The starting design was a nanobody (VHH) that lay across the helices of a tetratricopeptide repeat protein from Gammaproteobacteria. All structures and binding effects described here were inferred by computation, and none was measured.

Target sequence: MDTIIKQAIELRKEAKYQESRDLLATLLDDEKYAAKAHLHIAWSYDNQGKEQQAIEHYVLSLSGVLSSVERFDALFGLASTYRSLGLYAEALSYFEQTK

Starting nanobody: QVQLQESGGGLVQAGGSLRLSCAASGNIPIDTIMGWYRQAPGKERELVASIIGDSHTDYADSVKGRFTISRDNAKNTVYLQMNSLKPEDTAVYYCAAGRFSGGPESYREPSSYNYWGQGTQVTVSS

Computed backbone of the complex, before any changes:
């Protein structure tokens, strides 16, 4: 499954965002990879400036199984997305959780 | 608009230490990625270290255990402490800043950094 994640990253770098998300969606039924897949989906939406969809997927990611590095990345991305929306109280709350 | 100014470079003997500083002007949000890159003659610019927030760091394998990146948000400054220097560390060192926008792989890509300093020369003599 690391191959699928690697391919999805390359697609996102190429701005092929929907293709990247379609590939990640194949992992959403796998308990070991679902949270990681949601994290990468959130990043794809963030890169497009689709903040509300990104938030949805950051939250789904944080409800699943993540490494400590992945959890940091999810919290930081969520906080940064809230800041971009001007929701500064929410952003601060999540930035504090990254400490 | 962010402007970056490096300092602390110079000539040092192998085994020695230097501390690079990068002062940023302008408003630097907490979610800014800061990093140090280096470029030796005839080589590509390569990541040395990066930091997100005040504690989430990444290092090139060649500098792990010898170099430490740190950030003082109150001073808008990022530092690179370089210990146990080797001649292979000789390069122009650049400070860079960018916004976090998508995944940990972006920490290593020069294209993820929107602002670059002028560079400071580090020369390590044998």

Residues were numbered sequentially along each chain, not by an antibody scheme. In the nanobody's CDR1, Pro29 rested on target Arg83 and Ile30 on target Phe95. Neighboring Asp31 lay against the target's Phe76 and Phe95, with a hydrogen bond to Ser80 and a salt bridge to Arg83. In CDR2, Ile52 covered target Phe72 and Phe76, and His56 also met Phe72.

In CDR3, Phe100 contacted target Trp43 and Phe76, Pro104 leaned on Trp43, and the Gly102 backbone hydrogen-bonded to target Arg12. Binder Glu105 and Glu109 paired with target Arg12 and Lys13, respectively, while binder Arg99 sat near the like charge of target Arg83. Each mutant was built on and compared with the template, meaning the best design so far.

P104W/E105L was predicted to weaken binding. Pro104 had rested on target Trp43, and Glu105 had lain along target Ile9 and Lys13 while bridging to Arg12. The mutant could not be placed reliably, so its new contacts were unknown. Losing the acid or adding the bulk of tryptophan could each have been responsible.

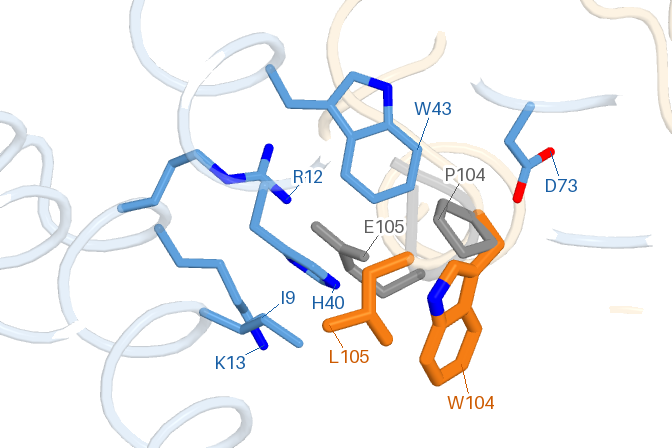
P104W/E105L beside target Ile9, Arg12, Lys13 and Trp43, with old side chains in gray, new ones in orange and target residues in blue. The close-ups each come from a single predicted structure, whose polar contacts are dashed; a bond that most other predictions lack is treated as absent in the text.

R99N/P104K was computed to be unfavorable. One swap removed a positive charge near target Arg83, while the other put a charged, flexible lysine where proline had met target Trp43. No dependable pose emerged. Any relief of repulsion may have been outweighed by lost packing, but the two effects were not separated.

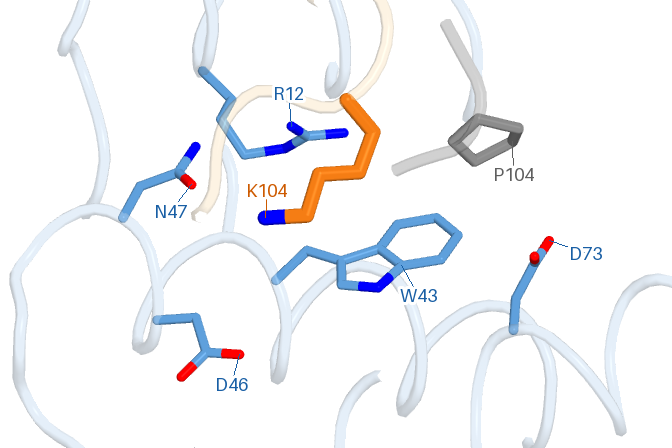
P104K laid onto the template's pose, near target Arg12, Trp43, Asp46 and Asp73.

For G102N/E105V, the prediction was weaker binding. Both original residues had engaged target Arg12, Gly102 through its backbone and Glu105 through its charge. Valine cannot form that salt bridge, which offered one explanation, although the mutant's position was uncertain and neither swap could be blamed alone.

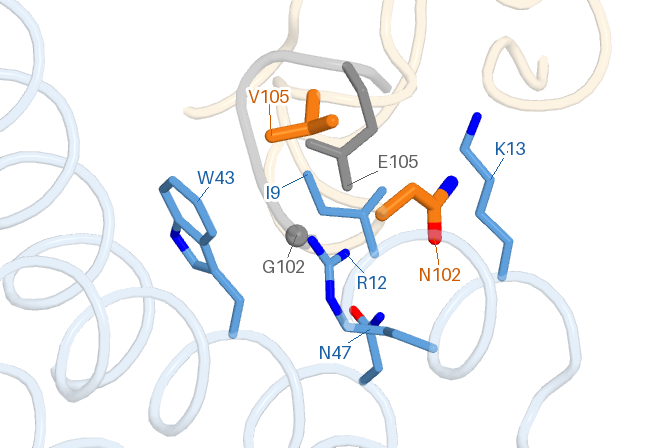
G102N/E105V laid onto the template's pose, with target Ile9, Arg12, Lys13, Trp43 and Asn47.

The pair I30V/Y107D was computed to be unfavorable. Ile30 had packed against target Phe95, and Tyr107 had only grazed target Asp73. Valine offers less hydrophobic surface, and the new aspartate might have been repelled by Asp73. Without a trustworthy pose, both ideas remained conjecture.

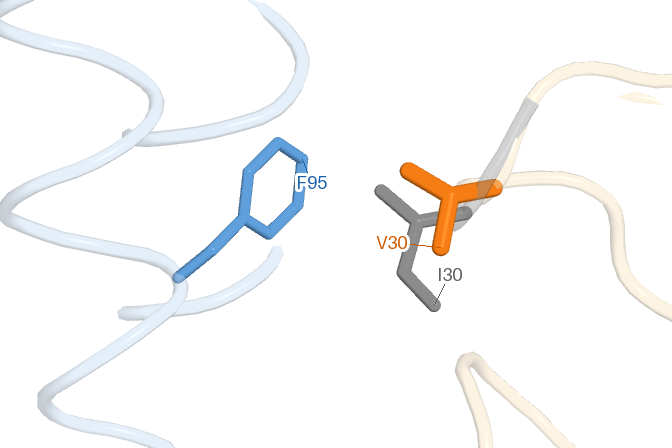
I30V beside target Phe95.

D31Q/G102M was predicted to weaken binding. Glutamine lacks the charge with which Asp31 had engaged target Arg83, and its extra length could have disturbed the hydrogen bond to target Ser80. Methionine added bulk where the Gly102 backbone had met target Arg12. The complex was too poorly defined to tell which change mattered.

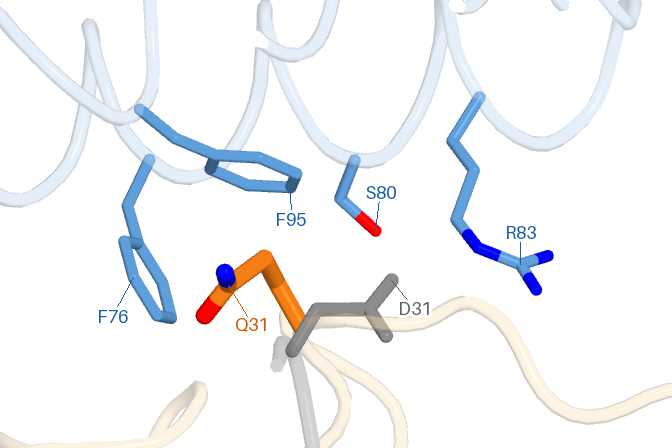
D31Q among target Phe76, Ser80, Arg83 and Phe95.

The single swap S101R was computed to be about neutral. Ser101 had merely brushed target Trp43, Asp46 and Asn47, whereas arginine formed a salt bridge with Asp46. The cost of desolvating and ordering a long side chain may have cancelled the benefit. The starting design remained the template.

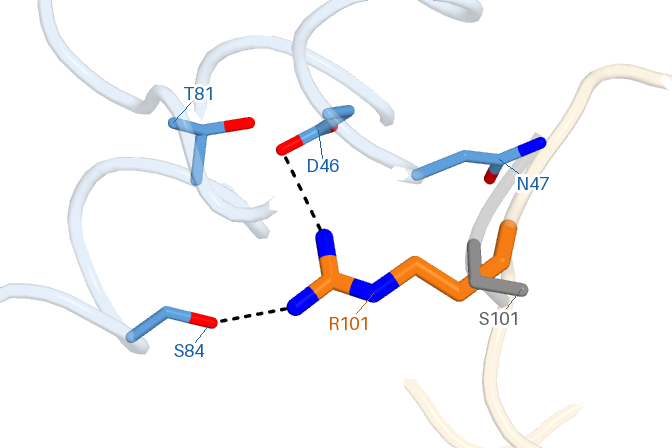
S101R with target Asp46, Asn47, Thr81 and Ser84.

With D31H/I52L, binding was predicted to weaken. Histidine replaced the carboxylate that had engaged target Ser80 and Arg83, and leucine reshaped the side chain covering target Phe72 and Phe76. The mutant found no convincing placement. Loss of the acid was the more drastic chemical change, though this pair did not isolate it.

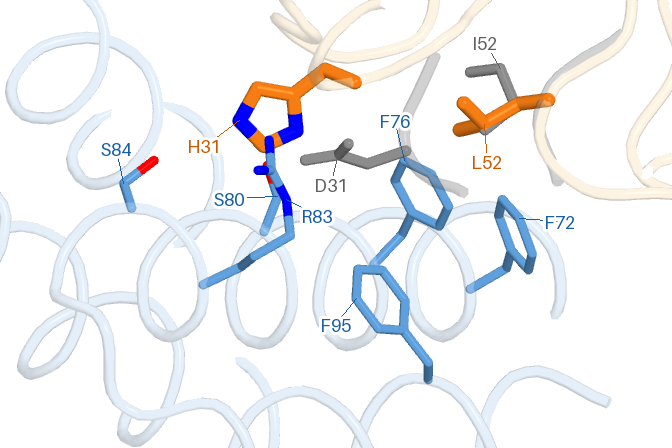
D31H/I52L laid onto the template's pose, with target Phe72, Phe76, Ser80, Arg83 and Phe95.

G102E on its own was computed to be unfavorable. Glycine had offered a backbone hydrogen bond to target Arg12, and with glutamate there was no reliable pose to examine. Being near Arg12 evidently did not make an acid useful here, perhaps because this side chain was too long or pointed the wrong way.

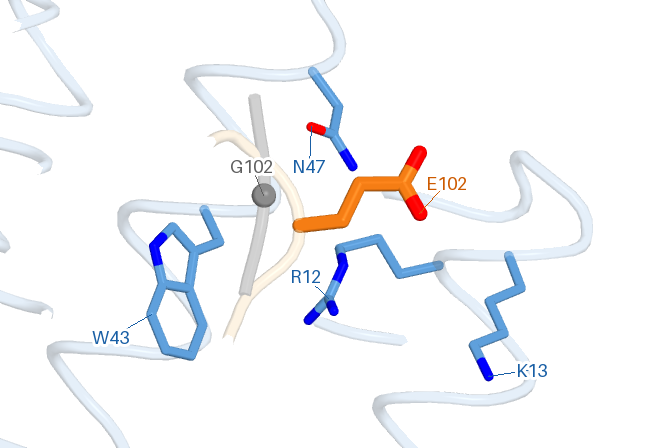
G102E near target Arg12, Lys13, Trp43 and Asn47.

S101R/S106E was predicted to strengthen binding and became the template. Ser106 had made no lasting contact, but Glu106 formed a salt bridge with target Arg12. Arg101 packed against target Asp46, and the bond from the Gly102 backbone to Arg12 disappeared. Since S101R alone had changed little, the gain pointed to Glu106, either by itself or in cooperation with Arg101.

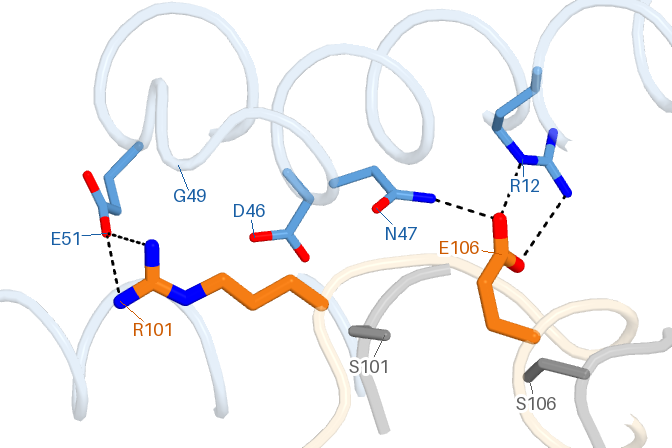
S101R/S106E with target Arg12, Asp46, Asn47 and Glu51.

G53S left predicted binding essentially unchanged and was not kept. Gly53 had been at the fringe of target Phe76, and serine made no persistent contact. Its hydroxyl apparently found no partner on the target.

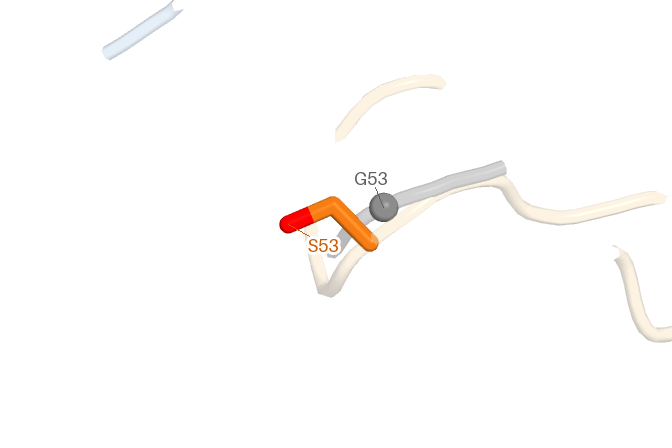
G53S, with no target residue close enough to be drawn.

The charge reversal E105K was computed to be strongly unfavorable. In the template, Glu105 had touched target Ile9 and paired with Arg12, and the mutant had no well-defined pose. Lysine probably turned attraction into repulsion beside target Arg12 and Lys13. This reading agreed with the two earlier mutants that had removed the same acid.

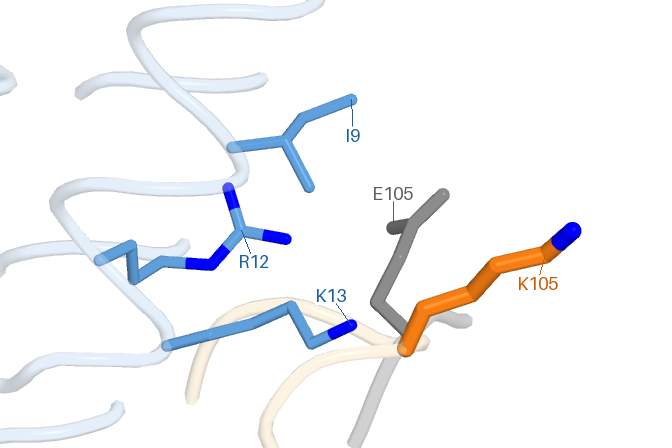
E105K laid onto the template's pose, facing target Ile9, Arg12 and Lys13.

P104F was predicted to strengthen binding greatly, and it was carried forward. The proline's packing on target Trp43 gave way to a hydrogen bond from the Phe104 backbone to target Asp73. The Arg101 backbone also gained a bond to target Asn47, and binder Arg99 no longer sat close to target Arg83. Meanwhile, Asp31 lost touch with target Phe95, and Glu105 with target Ile9.

Proline has no backbone NH and restricts a loop's shape, so replacing it may have supplied a donor and let CDR3 settle differently. The contacts gave the aromatic ring no clear role. Tryptophan and lysine would also have supplied that NH, but their mutants had carried second swaps that could have masked a benefit.

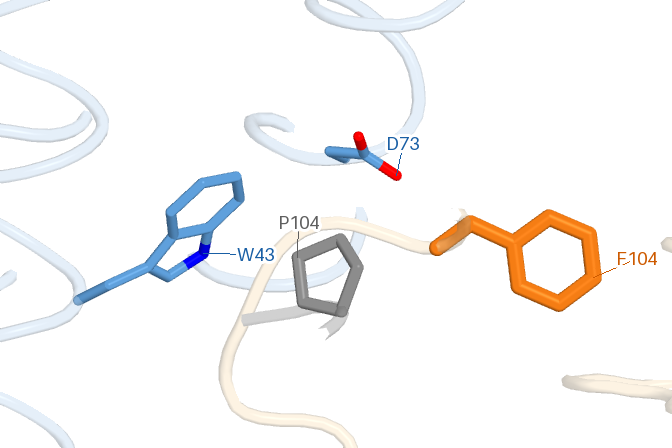
P104F with target Trp43 and Asp73.

D31T/G102D was predicted to weaken binding sharply. Asp31 had held target Ser80 and Arg83 while resting on Phe76, and Gly102 had only skimmed target Arg12 and Trp43. No credible pose was obtained. Threonine could not preserve the salt bridge, and an acid at 102 had already fared poorly, so both swaps were plausible causes.

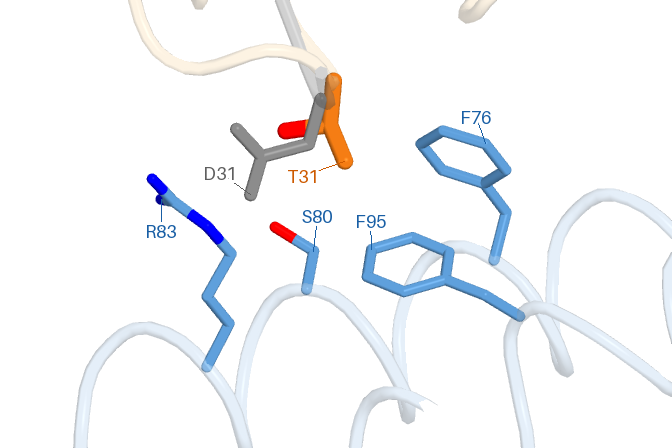
D31T laid onto the template's pose, among target Phe76, Ser80, Arg83 and Phe95.

I52L/H56R was computed to be unfavorable. Arg56 kept the histidine's contact with target Phe72 and added a salt bridge to Asp73, while binder Asp31 regained target Phe95. Leu52, however, touched only target Phe76, where isoleucine had also covered Phe72. The new ion pair may not have made up for poorer coverage of this aromatic patch.

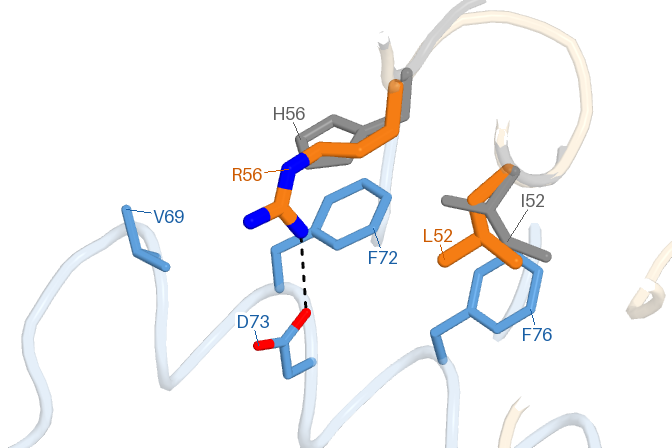
I52L/H56R beside target Val69, Phe72, Asp73 and Phe76.

Taken alone, I52L was computed to be roughly neutral, and the template kept isoleucine. This time leucine covered both target Phe72 and Phe76, and Asp31 again reached target Phe95. The preceding loss therefore seemed to come from Arg56, or from its combination with Leu52.

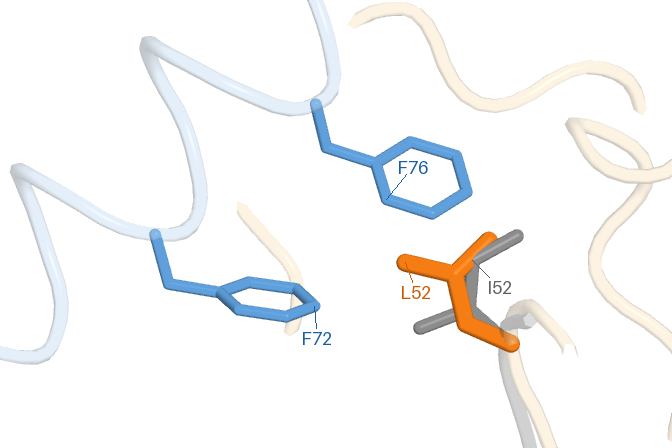
I52L against target Phe72 and Phe76.

D54W/G102N was computed to be favorable, and both swaps were adopted. Asp54 had lacked a stable partner, whereas Trp54 packed on target Phe95 and Lys99, whose ring and long aliphatic chain suit a broad indole. Asn102 replaced the glycine's glancing contacts with hydrogen bonds to target Arg12 and Asn47. Elsewhere, Asp31 gained packing on target Arg83 and Phe95, and Glu109 paired with target Lys13, while Arg101 moved off target Asp46.

Both new residues made sensible contacts, so neither could take sole credit. G102N had earlier appeared in a mutant predicted to bind more weakly, but on a different template and alongside E105V.

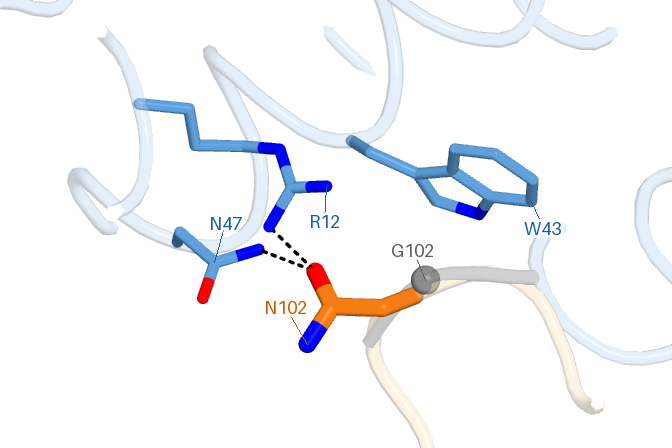
G102N with target Arg12, Trp43 and Asn47.

The best design overall carried D54W/S101R/G102N/P104F/S106E and was predicted to bind far more strongly than the start, with a confidently modelled interface.

Final nanobody: QVQLQESGGGLVQAGGSLRLSCAASGNIPIDTIMGWYRQAPGKERELVASIIGWSHTDYADSVKGRFTISRDNAKNTVYLQMNSLKPEDTAVYYCAAGRFRNGFEEYREPSSYNYWGQGTQVTVSS

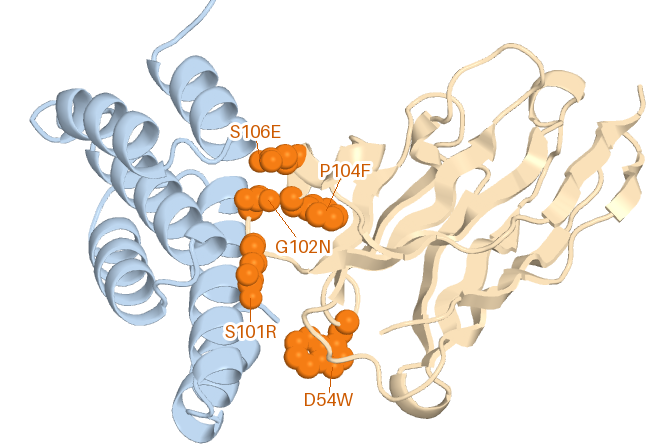
The whole final complex, with the target in pale blue, the binder in pale orange and the side chains that differ from the start as orange spheres.

Taken together, the predictions favored a binder that covered the target's aromatic residues and met its basic ones with well-placed acids. In CDR1, this meant a short acid at 31 for target Ser80 and Arg83, preceded by nonpolar Pro29 and Ile30. Every mutant lacking Asp31 was computed to be unfavorable, although each carried another swap. Target Phe72 and Phe76 were served by isoleucine or leucine at binder position 52, together with His56 and Phe100. In the best design, a large aromatic at 54 extended the coverage to target Phe95 and Lys99.

In CDR3, the models favored acids at 106 and 109 facing target Arg12 and Lys13. They also favored keeping Glu105, even though it was not among the final design's main contacts. Phenylalanine in place of proline at 104, with its backbone bonded to target Asp73, gave the clearest predicted gain from a single swap. Arg101 and a small neutral amide at 102 fitted around target Asn47, though neither was shown to help alone. The predictions argued most directly against lysine at 105 and glutamate at 102, and more tentatively against arginine at 56. An added salt bridge was not by itself a sign of stronger predicted binding.